# Reading a minibinder's interface with ClpP2, edit by edit

The target is ATP-dependent Clp protease proteolytic subunit 2, or ClpP2, a building block of a barrel-shaped enzyme that degrades proteins. The site of interest is a mostly helical surface, where hydrophobic side chains sit among acidic and polar ones.

Target sequence: MRAASQGRYTGPQAESRYVIPRFVERTSQGVREYDPYAKLFEERVIFLGVQIDDASANDVMAQLLCLESMDPDRDISVYINSPGGSFTALTAIYDTMQYVKPDVQTVCMGQAASAAAVLLAAGTPGKRMALPNARVLIHQPYSETGRGQVSDLEIAANEILRMRSQLEEMLAKHSTTPVEKIREDIERDKILTAEDALSYGLIDQIITTRKMDNSSLR

Starting sequence of the 69-residue minibinder: MIEFIREVIEKFRGMSDEEAYEYARRVIEEYGGDVEEFEREYERLVEEGIPPRAASALAFFKVMMALSQ

This is the structural model for those sequences.
């Protein structure tokens, strides 16, 4: 089974079978059909629904910079459902999120694992959210490349240790949990429920609807 | 490179859609980037419903990042 899309802004690759919808919009100039991700982009929503790699990181960075240029005073939303990925790609997205002028909301909608958990926590303070059944997985990074020479094993090992240390620092910077606890939980590949992530200080709010009821305004 | 790309894209705010497109093209050409790829990506994005201004920014980012590889 295959997706029918020619895809530039493709979402997650589907393993099950479903129809990929197209938005239809009536305008003063007639009816338009366009890609669903173009519609999300129009609403200042960046959907990170794939593994984090150089390609997906470039897509997210481009969208952040573009949305900033279009309106530097309106929030950008990053919706996350990602198994994580490359640490190098993570840092590129992370730095861009910290650099752009608009506040960056983050919303975990399914999972935010490893590198994606860092991006979730790196949203603007007070604007980091998860749906009730979301999962946040924190675990140590793993190197995905090598040169193939046996003599390079020490260099590869030092790189992994550096990445792990940086991941621990990034999570600690963006949470209320002590770095010692973070280090332990990373070692064990800990899975956090949305409630756990809130207690951990990685998110600010668990949301069930787009509109909060009046009791939550206080 | 990211800082440079951001600075260029920020200048689009003071431009028309056509001016931003031409500015992006000229910067790409000056840096020896693939202008034809920029034009193809721009057209693809506009056809998908991306506003012309945003399509210029996204296509510019793609081409300039390829140069930094």

At the outset, the binder's first helix lies against target Leu65, Glu68, Ser69 and Tyr99. Its fourth helix and the loop before it cover target Ala38, Phe41 and the helical face from Asn58 to Cys66.

Every structure and effect here comes from a computed assessment of the interface, and none is measured. Each step edits the parent sequence, meaning the best binder so far, and is compared with it. Edits carry forward only when the variant ranks higher.

## 1. Positions 6 and 13

Does changing arginine 6 to glutamate and arginine 13 to lysine reduce the binder's affinity for the target? Yes, predicted affinity falls sharply.

Both positions are in the first helix. Arg6 forms a salt bridge with target Glu68, while Arg13 hydrogen bonds to the backbone of target Ser69. The variant cannot be placed reliably on the target. A glutamate facing Glu68 would turn attraction into repulsion, though this step cannot separate the two edits. The parent sequence stays.

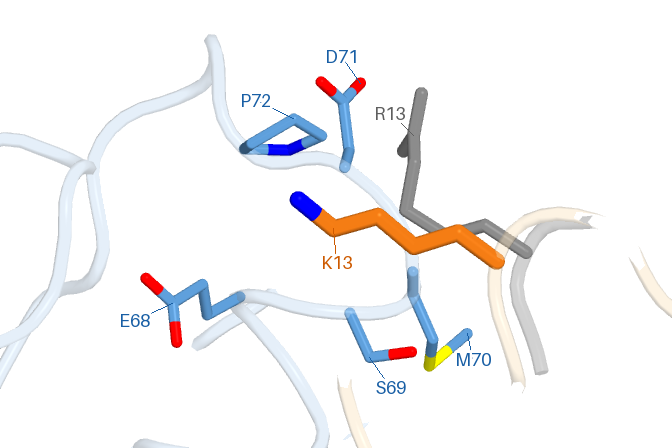
Arginine 13 to lysine, overlaid on the earlier pose near target Glu68 to Pro72, with the old side chain gray, the new one orange and target residues blue. Dashes in these pictures mark polar contacts in a single prediction; the text goes by what most predictions agree on, which may be fewer bonds.

## 2. Position 3

What happens to binding when glutamate 3 changes to proline? Binding is predicted to deteriorate badly.

Glu3, near the start of the first helix, rests against target Tyr99. With proline there, no dependable bound arrangement emerges. Proline restricts the backbone and may alter how this end of the helix meets the target, but the contacts do not explain so large a drop. The variant is set aside.

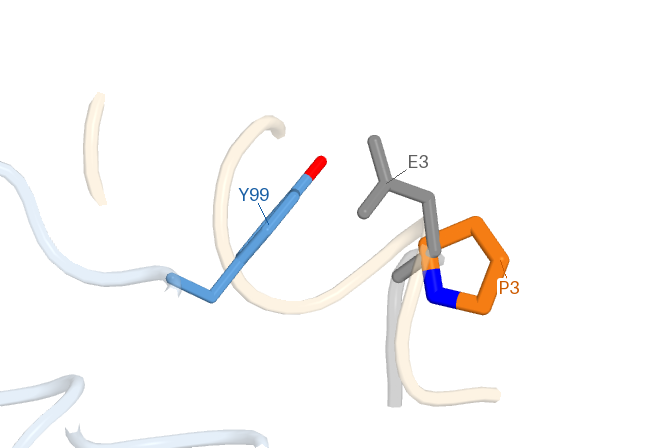
Glutamate 3 to proline, overlaid on the earlier pose beside target Tyr99.

## 3. Position 6

How does arginine 6 to valine rate as a modification? Very harmful, according to the prediction.

Besides pairing with target Glu68, the binder's Arg6 lies along target Leu65 and Tyr99 and hydrogen bonds to the tyrosine. The valine variant has no convincing docked position. Valine is short, uncharged and less comfortable in a helix, so it probably cannot replace either arginine's reach or its polar tip.

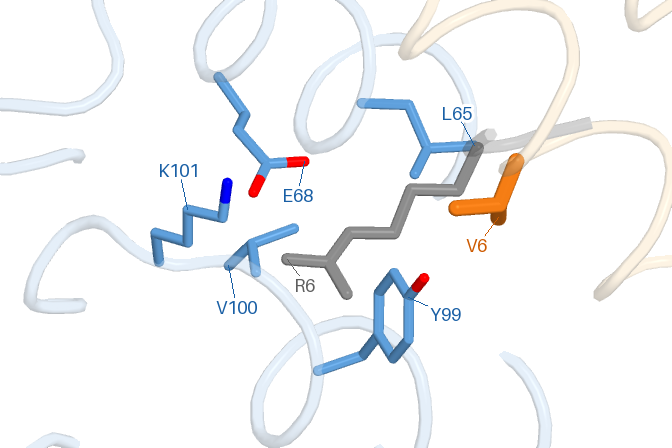
Arginine 6 to valine, with target Leu65, Glu68 and Tyr99.

## 4. Positions 44 and 61

Does changing arginine 44 to lysine and phenylalanine 61 to tryptophan lower affinity? Yes, modelled affinity drops a long way.

Arg44, in the third helix, has no lasting contact with the target. Phe61, in the fourth, nestles among target Asn58, Met61, Ala62 and Leu65. After the edits, the binder's placement is uncertain. The larger tryptophan ring may overfill that space, but neither edit is tested alone.

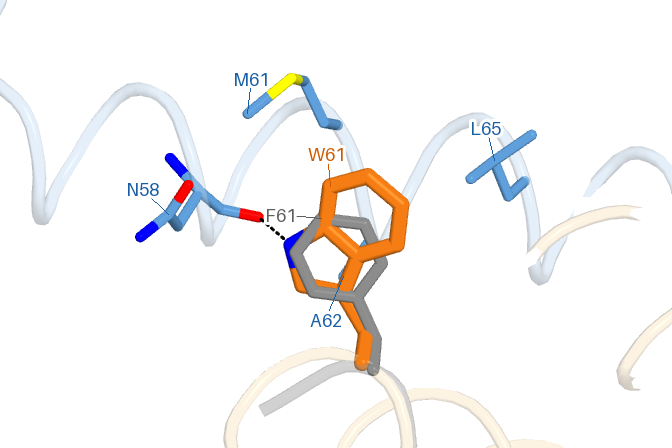
Phenylalanine 61 to tryptophan, among target Asn58, Met61, Ala62 and Leu65.

## 5. Position 54

What becomes of binding with alanine 54 to methionine? It is expected to weaken greatly.

Ala54 sits in the fourth helix with its methyl group against target Phe41. The methionine variant yields no trustworthy complex. When a side chain as short as alanine reaches the target, the surfaces are already close, and a longer one plausibly props them apart.

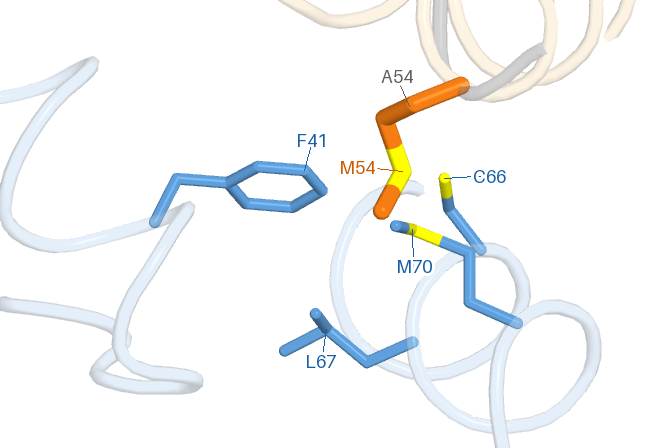
Alanine 54 to methionine, overlaid on the earlier pose near target Phe41, Cys66, Leu67 and Met70.

## 6. Position 45

How should we rate leucine 45 to tryptophan? Strongly detrimental to predicted binding.

Leu45, in the third helix, makes no consistent contact with the target, yet the variant loses its well-defined position on the site. Interface contacts do not account for this. One possibility is that the bulky ring disturbs the packing of the binder's own helices.

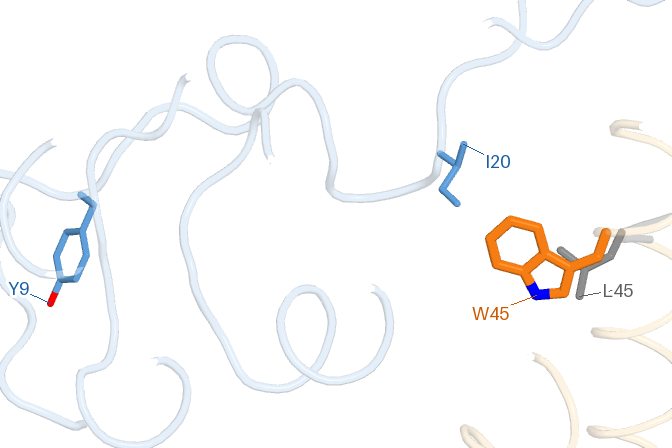
Leucine 45 to tryptophan, with target Tyr9 and Ile20.

## 7. Position 13

Does arginine 13 to histidine cost the binder affinity? Yes, the computed loss is large.

Binder Arg13 donates a hydrogen bond to the backbone of target Ser69 and leans on that residue and target Pro72. With histidine, the prediction settles on no clear binding mode. Histidine is shorter and mostly neutral, so it may fail to span the gap to that backbone.

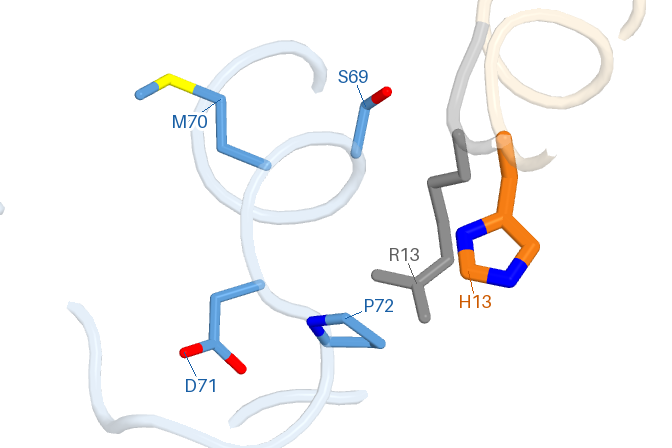
Arginine 13 to histidine, near target Ser69, Met70, Asp71 and Pro72.

## 8. Position 6

What happens to binding when the binder carries arginine 6 to tryptophan? Modelled binding becomes far worse.

Tryptophan could in principle cover target Leu65 and Tyr99 as arginine does, but it cannot form the salt bridge to target Glu68, and the variant finds no reliable fit. Since valine also fares poorly, the likely lesson is that hydrophobic surface, small or large, is no substitute here for a flexible, positively charged side chain.

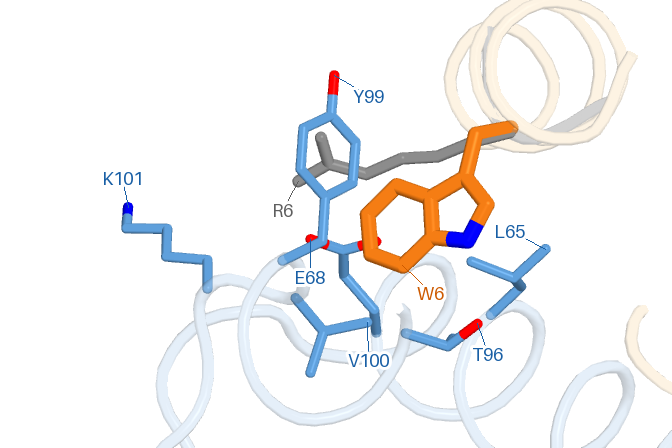
Arginine 6 to tryptophan, overlaid on the earlier pose near target Leu65, Glu68 and Tyr99.

## 9. Position 54

How does alanine 54 to phenylalanine rate? Highly unfavorable, by the prediction.

An aromatic ring facing target Phe41 offers a chance of stacking, but only if there is room. Alanine's close contact with that ring gives way to a complex too uncertain to interpret. Together with the methionine result, this suggests a tight space, and the parent sequence keeps Ala54.

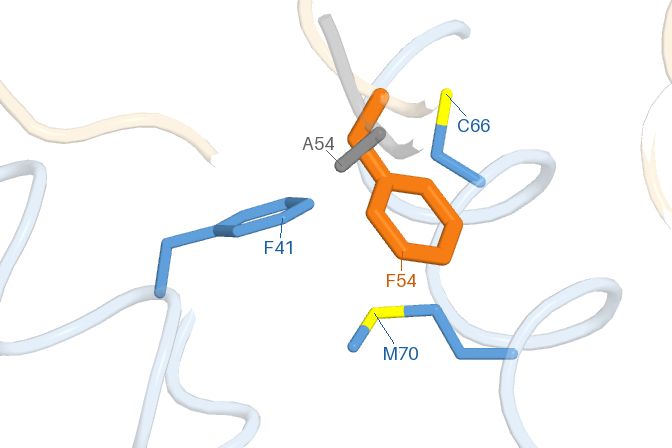
Alanine 54 to phenylalanine, with target Phe41, Cys66 and Met70.

## 10. Positions 3 and 48

Does changing glutamate 3 to proline and glutamate 48 to alanine reduce affinity? No, predicted affinity increases.

Glu48, in the third helix, holds a negative charge close to target Asp35. Ala48 is neutral and only grazes target Asp35 and Ala38. Pro3, meanwhile, makes lighter contact with target Tyr99 than glutamate does.

Proline alone does badly in step 2, and this variant differs from that one only at position 48. The recovery therefore points to Ala48, probably through relief of charge repulsion. Both edits enter the parent sequence.

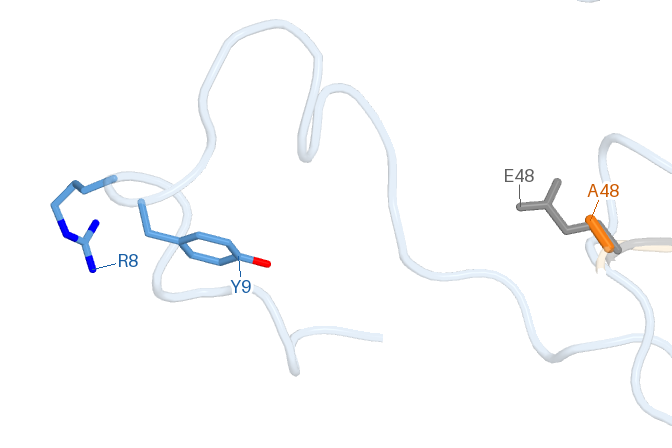
Glutamate 48 to alanine, with target Arg8 and Tyr9.

## 11. Position 9

How does binding respond to isoleucine 9 to methionine? It is predicted to improve.

Ile9, in the first helix, makes a backbone hydrogen bond with target Ser69. Met9 instead presses against target Leu65, which binder Arg6 and Phe61 also touch. The longer, unbranched side chain likely reaches this hydrophobic patch more easily. Met9 is carried forward.

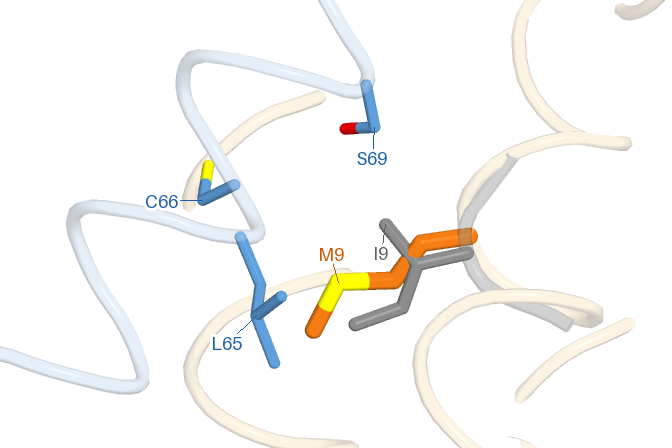
Isoleucine 9 to methionine, beside target Leu65, Cys66 and Ser69.

## 12. Position 50

What is the verdict on isoleucine 50 to tryptophan? Beneficial for modelled binding.

From the loop before the fourth helix, Ile50 contacts target Ala38 and Phe41. Trp50 keeps those partners, extends to target Tyr37 and hydrogen bonds to target Asp35. A broad ring with an NH donor seems well suited to a hydrophobic patch with an acidic edge.

Elsewhere, binder Ala54 loses contact with target Met70, and binder Leu58 with target Cys66. The trade appears worthwhile, and Trp50 joins the parent sequence.

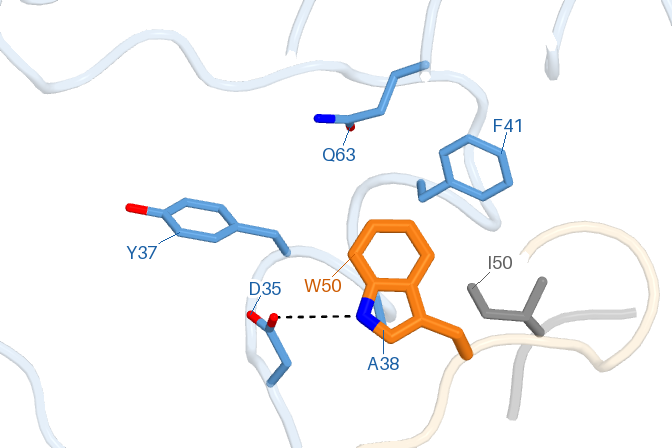
Isoleucine 50 to tryptophan, with target Asp35, Tyr37, Ala38 and Phe41.

## 13. Position 13

Does arginine 13 to leucine weaken affinity? Yes, affinity is expected to decrease.

In the parent sequence, Arg13 hydrogen bonds to the backbone of target Ser69 and touches target Pro72. Leu13 settles against target Met70 instead. Its side chain cannot donate a hydrogen bond, and the new hydrophobic contact apparently does not compensate. Arg13 stays.

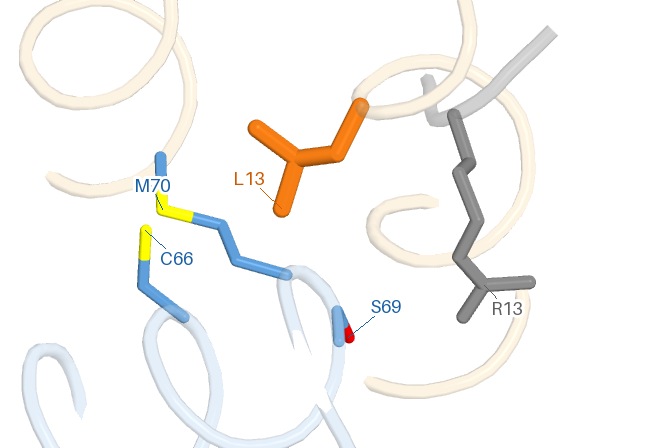
Arginine 13 to leucine, with the old binder overlaid on the new pose near target Cys66, Ser69 and Met70.

## 14. Position 58

What does leucine 58 to glutamine do to binding? Computed binding deteriorates.

Leu58, in the fourth helix, fits against target Ala62 and Gln63, whereas Gln58 only skims them. Glutamine is similar in size, but its polar amide is costly to bury without a hydrogen-bond partner. That may be why leucine suits this spot better, and it is retained.

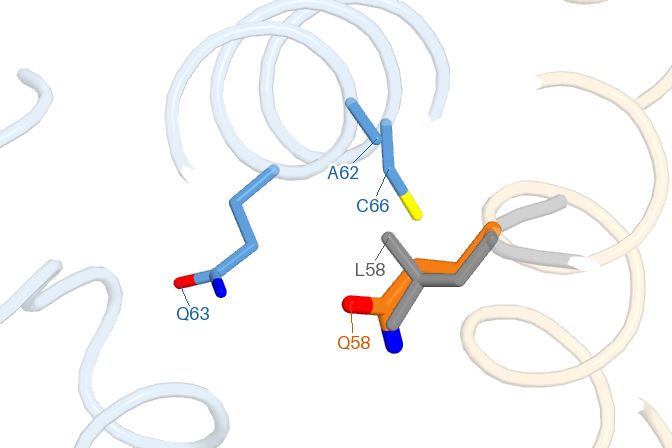
Leucine 58 to glutamine, near target Ala62, Gln63 and Cys66.

## 15. Position 37

How does glutamate 37 to lysine rate as a modification? Most likely neutral, with predicted binding about level.

Neither side chain keeps up a contact with the target from this position in the third helix. Reversing a charge presumably matters little when it has no partner across the interface. The parent sequence is unchanged.

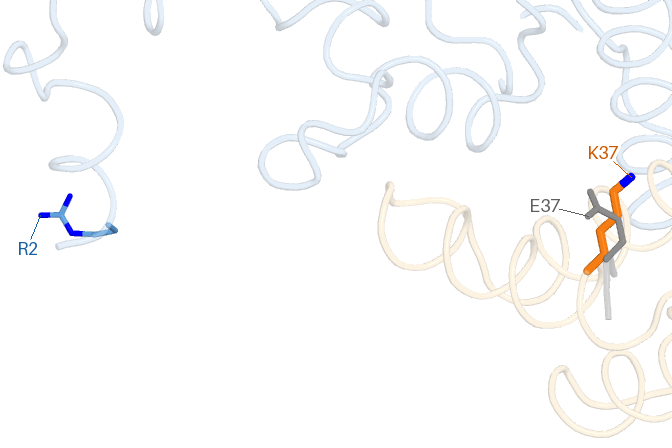
Glutamate 37 to lysine, with target Arg2.

## 16. Positions 3 and 50

Does changing proline 3 to glutamate and tryptophan 50 to leucine reduce affinity? Yes, modelled affinity declines.

Binder position 3 only brushes target Tyr99 with either residue. Leu50 still touches target Ala38, but gives up tryptophan's contacts with Tyr37 and Phe41 and its hydrogen bond to Asp35. The binder shifts, and its Leu58 regains contact with target Cys66. The smaller footprint at position 50 is a plausible cause, although the paired edits leave that unproven. Neither is kept.

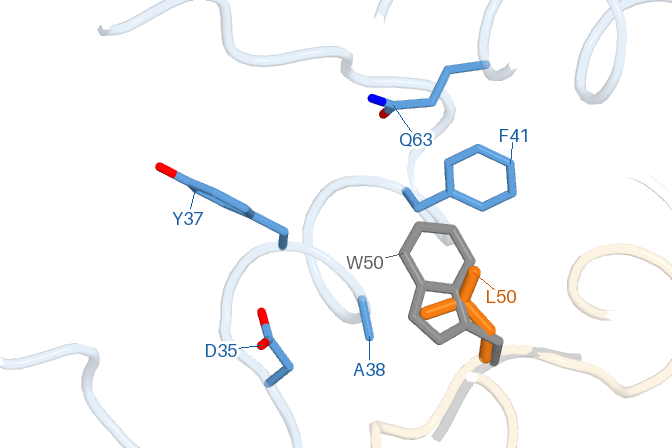
Tryptophan 50 to leucine, with target Asp35, Tyr37, Ala38 and Phe41.

## 17. Positions 2 and 13

What happens to binding with isoleucine 2 to glutamate and arginine 13 to leucine? It is predicted to suffer severely.

Ile2, in the first helix, sits against target Met61, Leu65 and Tyr99, while Glu2 hardly reaches Met61. Leu13 touches target Ser69 without arginine's hydrogen bond. The binder also moves: its Trp50 meets target Gln63, its Leu58 leaves that residue, and its Pro51 meets target Phe41.

Leu13 alone causes a smaller setback in step 13, so Glu2 seems to add damage, probably by bringing a charge to a hydrophobic patch.

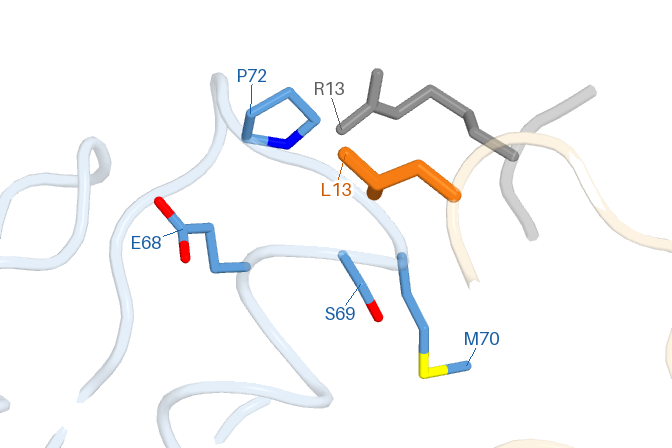
Arginine 13 to leucine, near target Glu68, Ser69, Met70 and Pro72.

## 18. Position 2

How should we rate isoleucine 2 to tyrosine? Very harmful to expected binding.

Tyr2 keeps isoleucine's contact with target Tyr99 but loses target Met61 and Leu65. Binder Met9 gains a backbone hydrogen bond with target Ser69, apparently too little to offset this. A flat ring with a polar tip probably fits the patch less well than a compact, branched side chain. The parent sequence keeps Ile2.

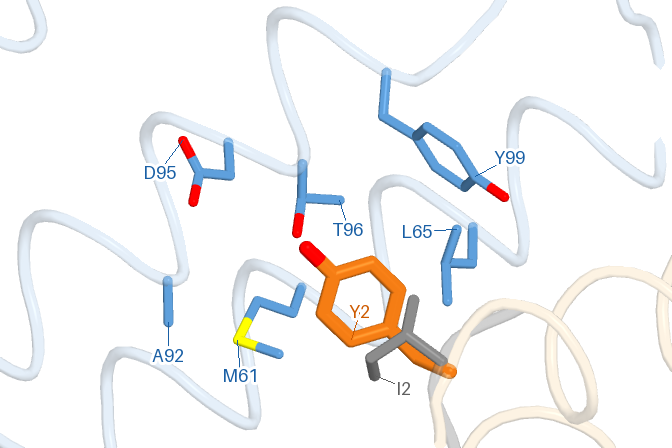
Isoleucine 2 to tyrosine, with target Met61, Leu65 and Tyr99.

## What this target wants from a binder

The best design in the series is the one from step 12, whose predicted interface is confident and ranks far above the start. It carries glutamate 3 to proline, isoleucine 9 to methionine, glutamate 48 to alanine and isoleucine 50 to tryptophan.

Final sequence: MIPFIREVMEKFRGMSDEEAYEYARRVIEEYGGDVEEFEREYERLVEAGWPPRAASALAFFKVMMALSQ

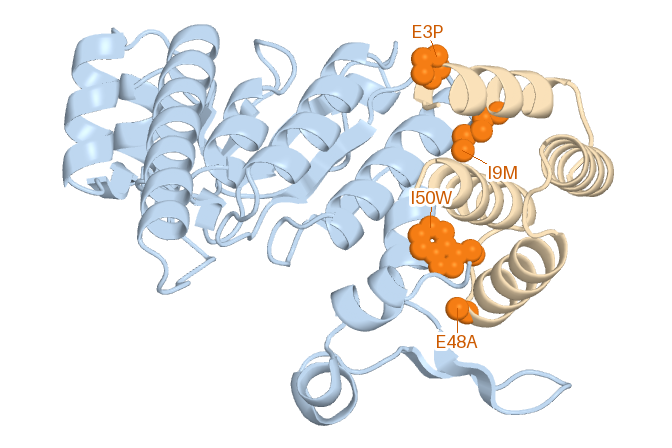
The whole final complex, with the target pale blue, the binder pale orange and side chains that differ from the start shown as orange spheres.

On the binder's first helix, the predictions favor aliphatic side chains around target Leu65, namely a compact Ile2 and a flexible Met9. They also favor long, positively charged hydrogen-bond donors, with Arg6 reaching target Glu68 and Arg13 reaching the backbone of target Ser69.

Near target Asp35, they favor a small, neutral Ala48 and a large Trp50 that can both donate a hydrogen bond and cover target Tyr37, Ala38 and Phe41. Backbone hydrogen bonds complete this edge in the final model, linking binder Ala48 to target Asp35, and binder Val46 and Glu47 to target Arg32.

On the fourth helix, the favored pattern is a small Ala54 against target Phe41, with hydrophobic Leu58 and Phe61 around target Ala62. Binder Ala57 touches target Cys66 but is never varied, and Phe61 is changed only alongside another edit.

In the binder, the predictions argue against bulky residues at position 54, tryptophan at 45, negative charge at 48, polar replacements at 2 or 58, and giving up Arg6 or Arg13. Pro3 is accepted in the company of Ala48, with no evidence that it helps by itself.